# Fitting a minibinder to an Aquimarina SIMPL domain protein

The target was a SIMPL domain-containing protein from Aquimarina, possibly just one domain of it, and the binder was an 82-residue miniprotein. Nothing here was measured: every structure and every effect on binding is a prediction.

Target sequence: MKKLVFIVFLLTVTSVISQENNATLTIVGEANKQIEIDSYSLTISLRQIVANGNLNFELASLSQTTQNYKDKLKTIGVDFSKFKKNVLYQLYASYSEVNDVSYYNYATTSEEEMIKIIKQKMNGLTIVQVEAVAKEKNNTEWSALTLAAIEDAKVKAKKTADHLNKKLGRIVKVENSDSRTQYINMYKPREIQKHLVTVTFTLE

Starting binder: MRERWLVLRVERHGDWLDINVYEVDEDDVPLMRREPSGRRLRSMPVPYDGDEEAAARVAFHVRFYAFLYPGYRVEAAYVGLR

The binder's third strand lay along a target strand, with a backbone hydrogen bond joining binder Pro45 to target Val130. Its second helix set Phe60, Phe64 and Phe67 against a patch that included target Leu88, Tyr89, Leu91 and Tyr92. From the second strand, binder Trp16 reached target Ile118 and Val130.

At each step, a script made substitutions in the best design so far, called the parent.

## Step 1: R40H and F60R

Predicted binding, given R40H and F60R, dropped sharply. Binder Arg40, on the third strand, had rested on target Tyr183, while binder Phe60 had nestled among target Tyr89, Tyr92, Tyr103 and Val128. The variant could not be placed reliably, so its contacts are unknown. A charge in that largely nonpolar patch was plausibly costly, but either substitution could have contributed. Both were discarded.

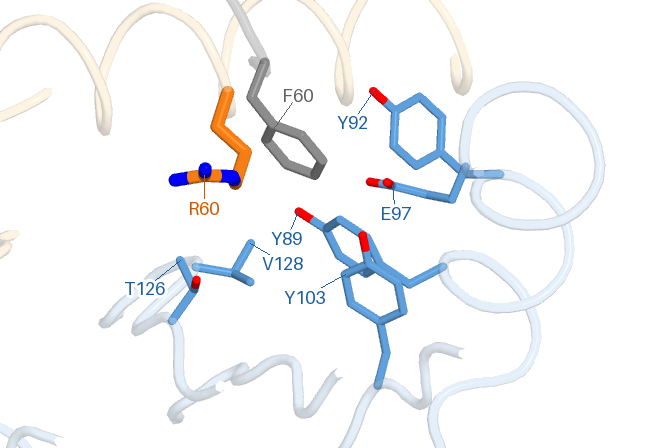
F60R near target Tyr89, Tyr92, Tyr103 and Val128, with the old side chain gray, the new one orange and target residues blue. These views use one predicted model apiece and draw its polar contacts as dashes; the text goes by what most predictions agree on, which may be fewer bonds.

## Step 2: R40G and P47L

R40G with P47L seemed to diminish predicted affinity greatly. These third-strand positions had touched target Tyr183 and Ile127, respectively, and again no dependable arrangement emerged. Adding glycine and removing proline both loosen a backbone, which may have unsettled the strand. The parent stayed.

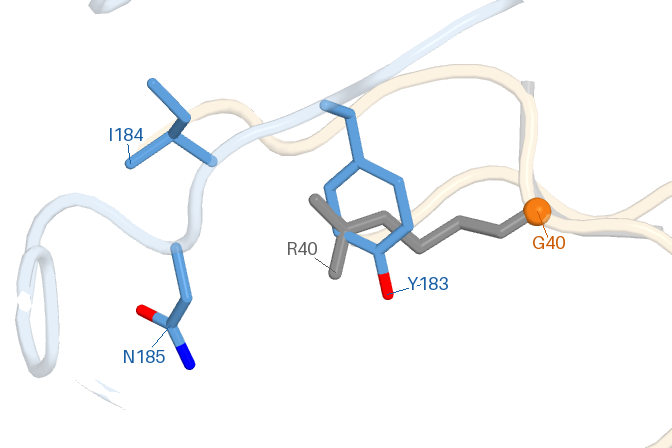
R40G beside target Tyr183, Ile184 and Asn185.

## Step 3: L17V and L41V

The binder with L17V and L41V was expected to bind more avidly than the parent. Neither position, on the second and third strands respectively, touched the target consistently before or after. Elsewhere, binder Trp16 gained contact with target Met186, and binder Asp49 formed a salt bridge with target Lys121. Valine favors strands and may have steadied the sheet, though the contacts offer no direct explanation. This variant became the parent.

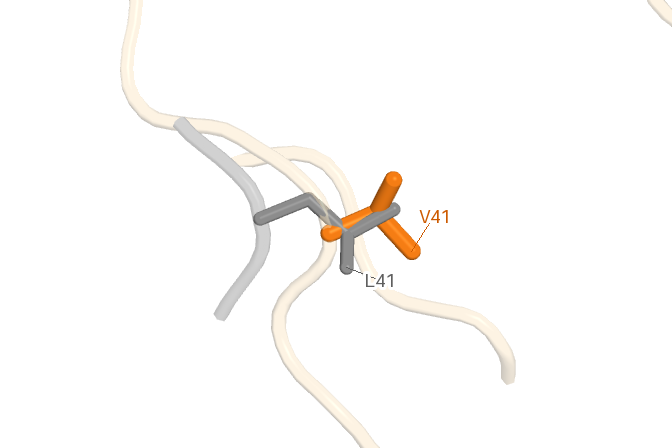
L41V, with no target residue near enough to draw.

## Step 4: P45A

P45A was a probable improvement in modelled binding. Alanine kept the third strand's backbone hydrogen bond to target Val130 but gave up proline's contact with target Met186. Binder Arg40 went from leaning on target Tyr183 to hydrogen bonding with its backbone and pairing with target Glu191. Binder Asp18 gained a hydrogen bond to target Asn185, while the contacts added in step 3 disappeared.

Proline fits poorly into regular strands, so removing it may have let the sheet settle more comfortably. P45A was carried forward.

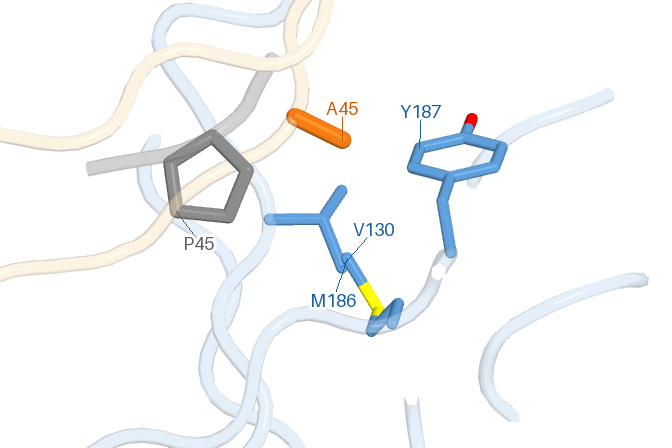
P45A near target Val130, Met186 and Tyr187.

## Step 5: V17L and R63G

Given V17L and R63G, predicted binding rose. Binder position 17 returned to leucine, still without lasting target contact. On the second helix, Arg63 had hydrogen bonded to target Tyr92. Glycine only grazed that residue, but the backbone of binder Phe64 now bonded to it. Removing a long side chain may have made room for the tyrosine, although neither substitution was tested alone. Both passed into the new parent.

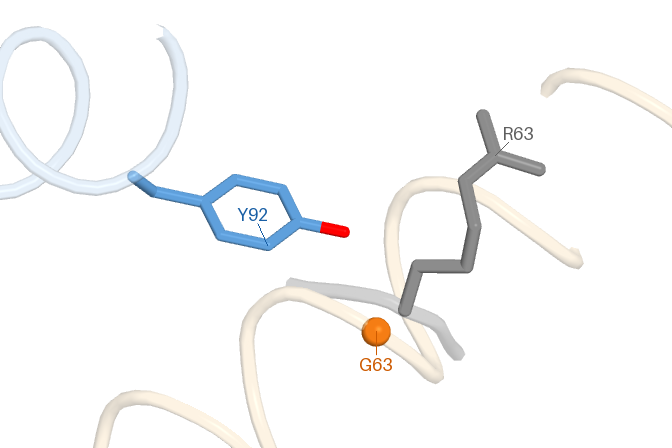
R63G beside target Tyr92.

## Step 6: V46K

V46K seemed to leave computed affinity intact. Like valine, the third-strand lysine lay against target Gln129, and it added hydrogen bonds to that residue and the backbone of target Val128. However, binder His61 lost its own hold on Val128, so gains and losses may have cancelled. The substitution was not kept.

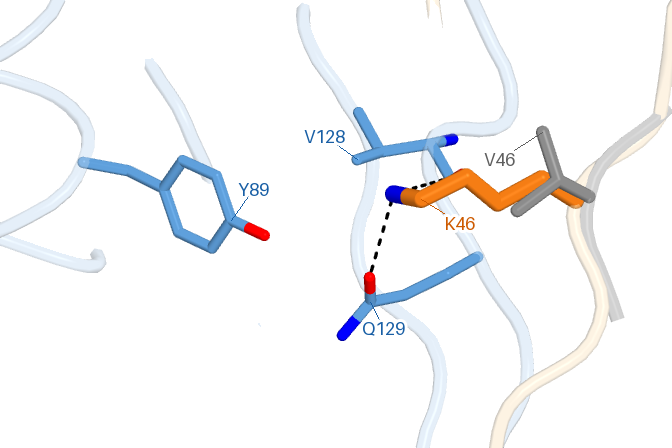
V46K among target Tyr89, Val128 and Gln129.

## Step 7: E23D

With E23D, the binder was predicted to bind about as avidly as the parent. The second-strand glutamate had only brushed target Ser177, and the shorter aspartate made no persistent contact. Keeping the charge at such a peripheral position apparently changed little, and the parent stood.

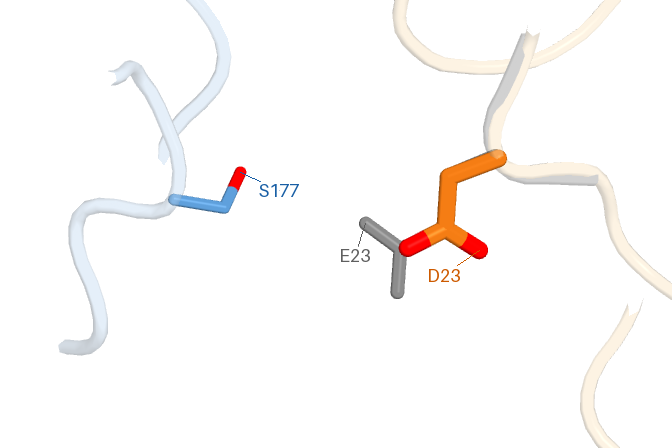
E23D near target Ser177.

## Step 8: R42S and S43T

R42S and S43T together were a probable impairment to predicted binding. On the third strand, Arg42 had formed a salt bridge with target Glu131 and lain against target Tyr183. Serine lost the bridge and scarcely reached the tyrosine. Binder position 43 shifted from target Asn185 to Tyr183, and binder Arg39 let go of target Ser177. The missing charge pair is a plausible cause, though it was not isolated. Neither change was retained.

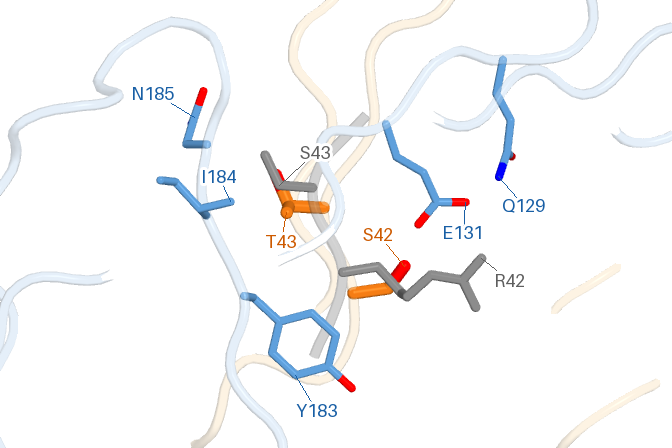
R42S and S43T near target Glu131, Tyr183 and Asn185.

## Step 9: W16R and F64L

Modelled binding, given W16R and F64L, fell steeply. Binder Trp16 had covered target Ile118, Ile127 and Val130, whereas arginine left that greasy cluster for target Tyr187. On the binder helix, Leu64 kept target Tyr89 and Tyr92 as neighbors but lost target Leu88 and the backbone hydrogen bond to Tyr92. Each change removed an aromatic side chain from a hydrophobic surface, so both may have hurt. The pair was rejected.

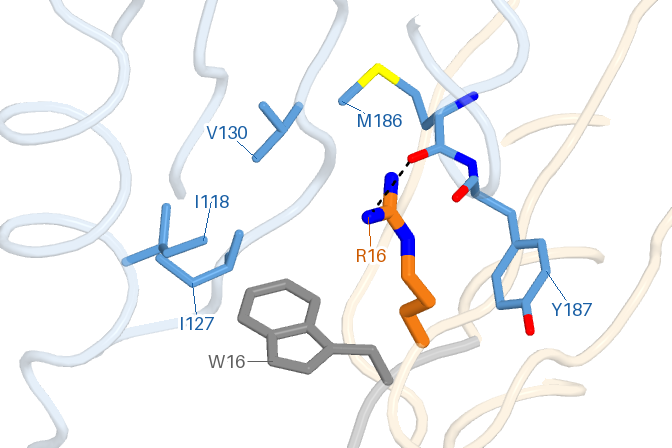
W16R with target Ile118, Ile127, Val130 and Tyr187.

## Step 10: E11Q and R57K

E11Q with R57K appeared to leave predicted affinity about where it was. On the first strand, position 11 lost a faint contact with target Lys188. On the second helix, Lys57 preserved arginine's charge and its hydrogen bond to the backbone of target Ile127, which may explain the tolerance. The parent was unchanged.

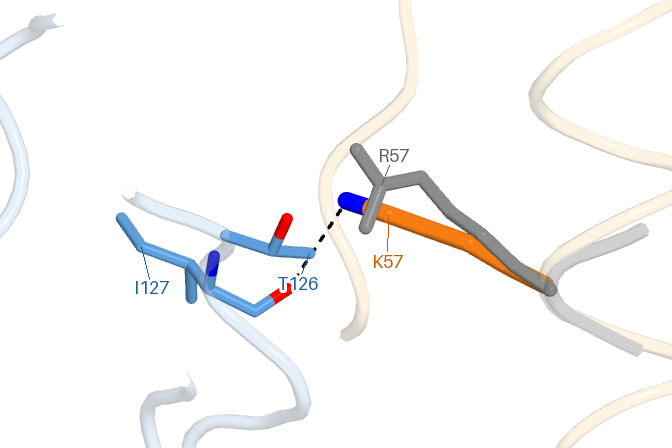
R57K beside target Thr126 and Ile127.

## Step 11: H61G

The H61G binder was expected to hold the target about as avidly as the parent did. The second-helix histidine had touched target Val128 and hydrogen bonded to its backbone and to target Gln129. Glycine did none of this, so the contacts do not explain the result. Perhaps those bonds only just repaid the cost of displacing water. The parent kept His61.

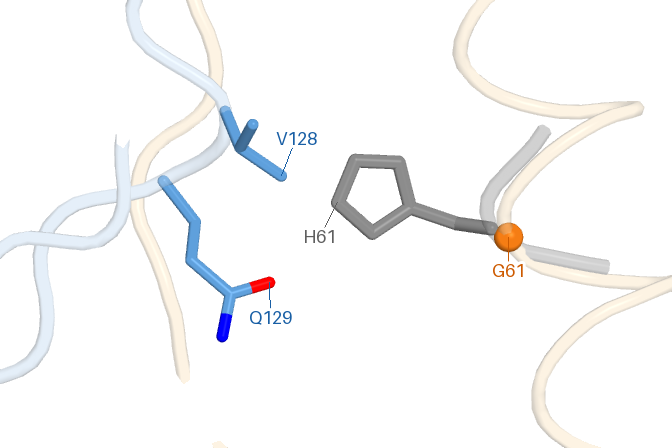
H61G near target Val128 and Gln129.

## Step 12: R40L

For R40L, the prediction was a probable impairment. Binder Arg40 had made a salt bridge with target Glu191 and hydrogen bonds to target Gln193 and the Tyr183 backbone. Leucine's nonpolar side chain simply rested on Tyr183, and binder Arg39 lost target Ser177. New hydrogen bonds from binder Val41 and Ser43 apparently could not compensate, and arginine stayed.

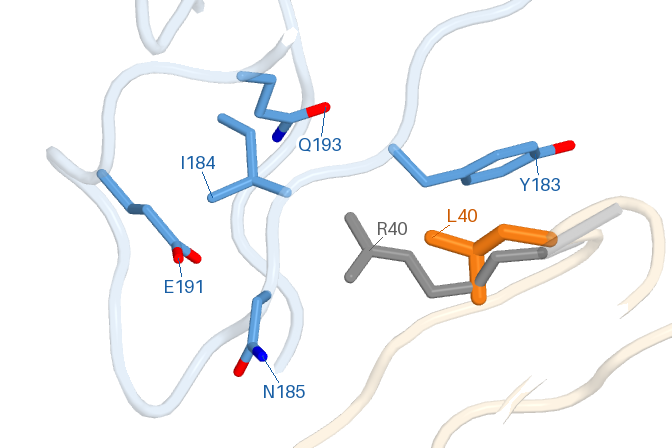
R40L near target Tyr183, Glu191 and Gln193.

## Step 13: R40E and F67W

With R40E and F67W, computed binding dropped. Binder Glu40 lay against target Tyr183 without arginine's polar links, and its charge may have been unwelcome near target Glu191. On the second helix, Trp67 kept phenylalanine's contacts with target Leu91 and Tyr92 and added Tyr95. Whether the larger ring would help alone remained unknown. Both substitutions were dropped.

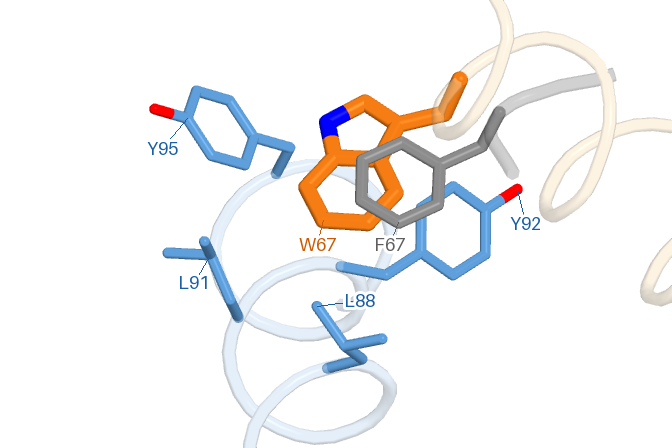
F67W against target Leu88, Leu91, Tyr92 and Tyr95.

## Step 14: S43N and R57K

S43N with R57K seemed to diminish modelled affinity. Binder position 43 still touched target Asn185, and position 57 still bonded to the backbone of target Ile127. Elsewhere, binder Trp16 lost Ile127 and binder Arg39 lost hydrogen bonds to target Ser177. Since R57K was tolerated in step 10, suspicion falls on the bulkier asparagine, without proof. The parent remained.

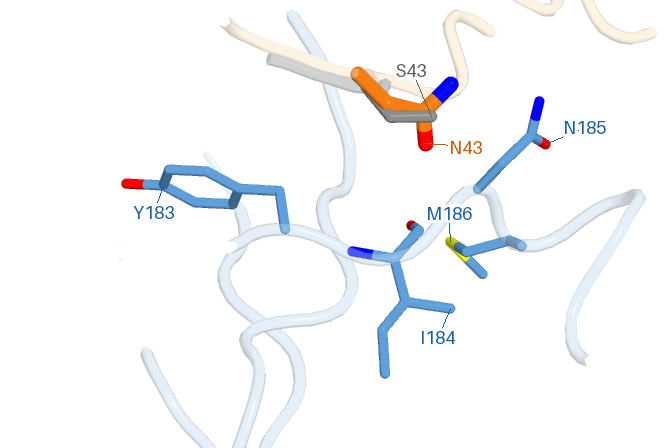
S43N alongside target Tyr183, Ile184, Asn185 and Met186.

## Step 15: N20K

The binder with N20K was predicted to bind less avidly than the parent. Both side chains at this second-strand position merely skimmed target Asn185. However, binder Asp18 lost its hydrogen bond to Asn185, binder Trp16 lost target Ile127, and binder Arg39 lost the backbone of target Ser177. New contacts formed around target Tyr183 and Ile184, suggesting that the longer, charged lysine shifted the sheet. It was not adopted.

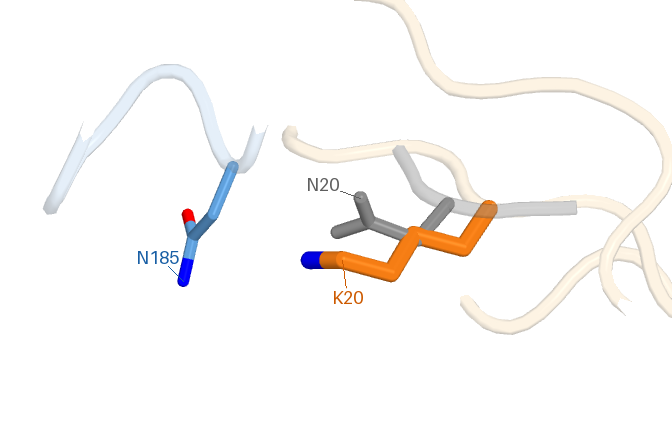
N20K beside target Asn185.

## The final design

The best design came from step 5 and was predicted to bind far better than the start. It carried L41V, P45A and R63G, with position 17 back at leucine.

Final binder: MRERWLVLRVERHGDWLDINVYEVDEDDVPLMRREPSGRRVRSMAVPYDGDEEAAARVAFHVGFYAFLYPGYRVEAAYVGLR

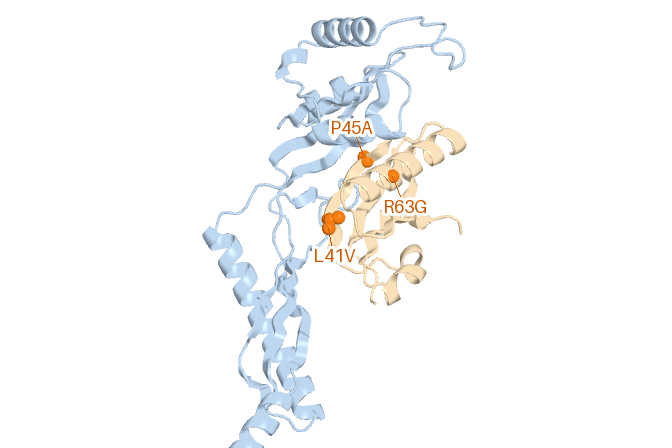
The final complex, with the target pale blue, the binder pale orange and side chains that differ from the start as orange spheres.

## What this target wants

The predictions favor a binder strand that meets target Val130 backbone to backbone, with alanine preferred over proline at binder position 45. Valine at 41 and glycine at 63 accompanied gains, though only in paired substitutions.

The favored design covers hydrophobic surfaces with aromatics: binder Trp16 over target Ile118, Ile127 and Val130, and binder Phe60, Phe64 and Phe67 around target Tyr92. Arginine at binder position 16 or 60 looks best avoided, since each belonged to a pair with a large predicted loss.

Acidic target residues appear to want long, positive partners: binder Arg40 for Glu191 and, less certainly, binder Arg42 for Glu131. Every variant lacking Arg40 fared worse, and losing hydrogen bonds from binder Arg39 to target Ser177 repeatedly accompanied setbacks. The predictions also disfavor lysine at binder position 20, while the substitutions tried at 23, 46 and 61 made little difference, even where they added or removed hydrogen bonds.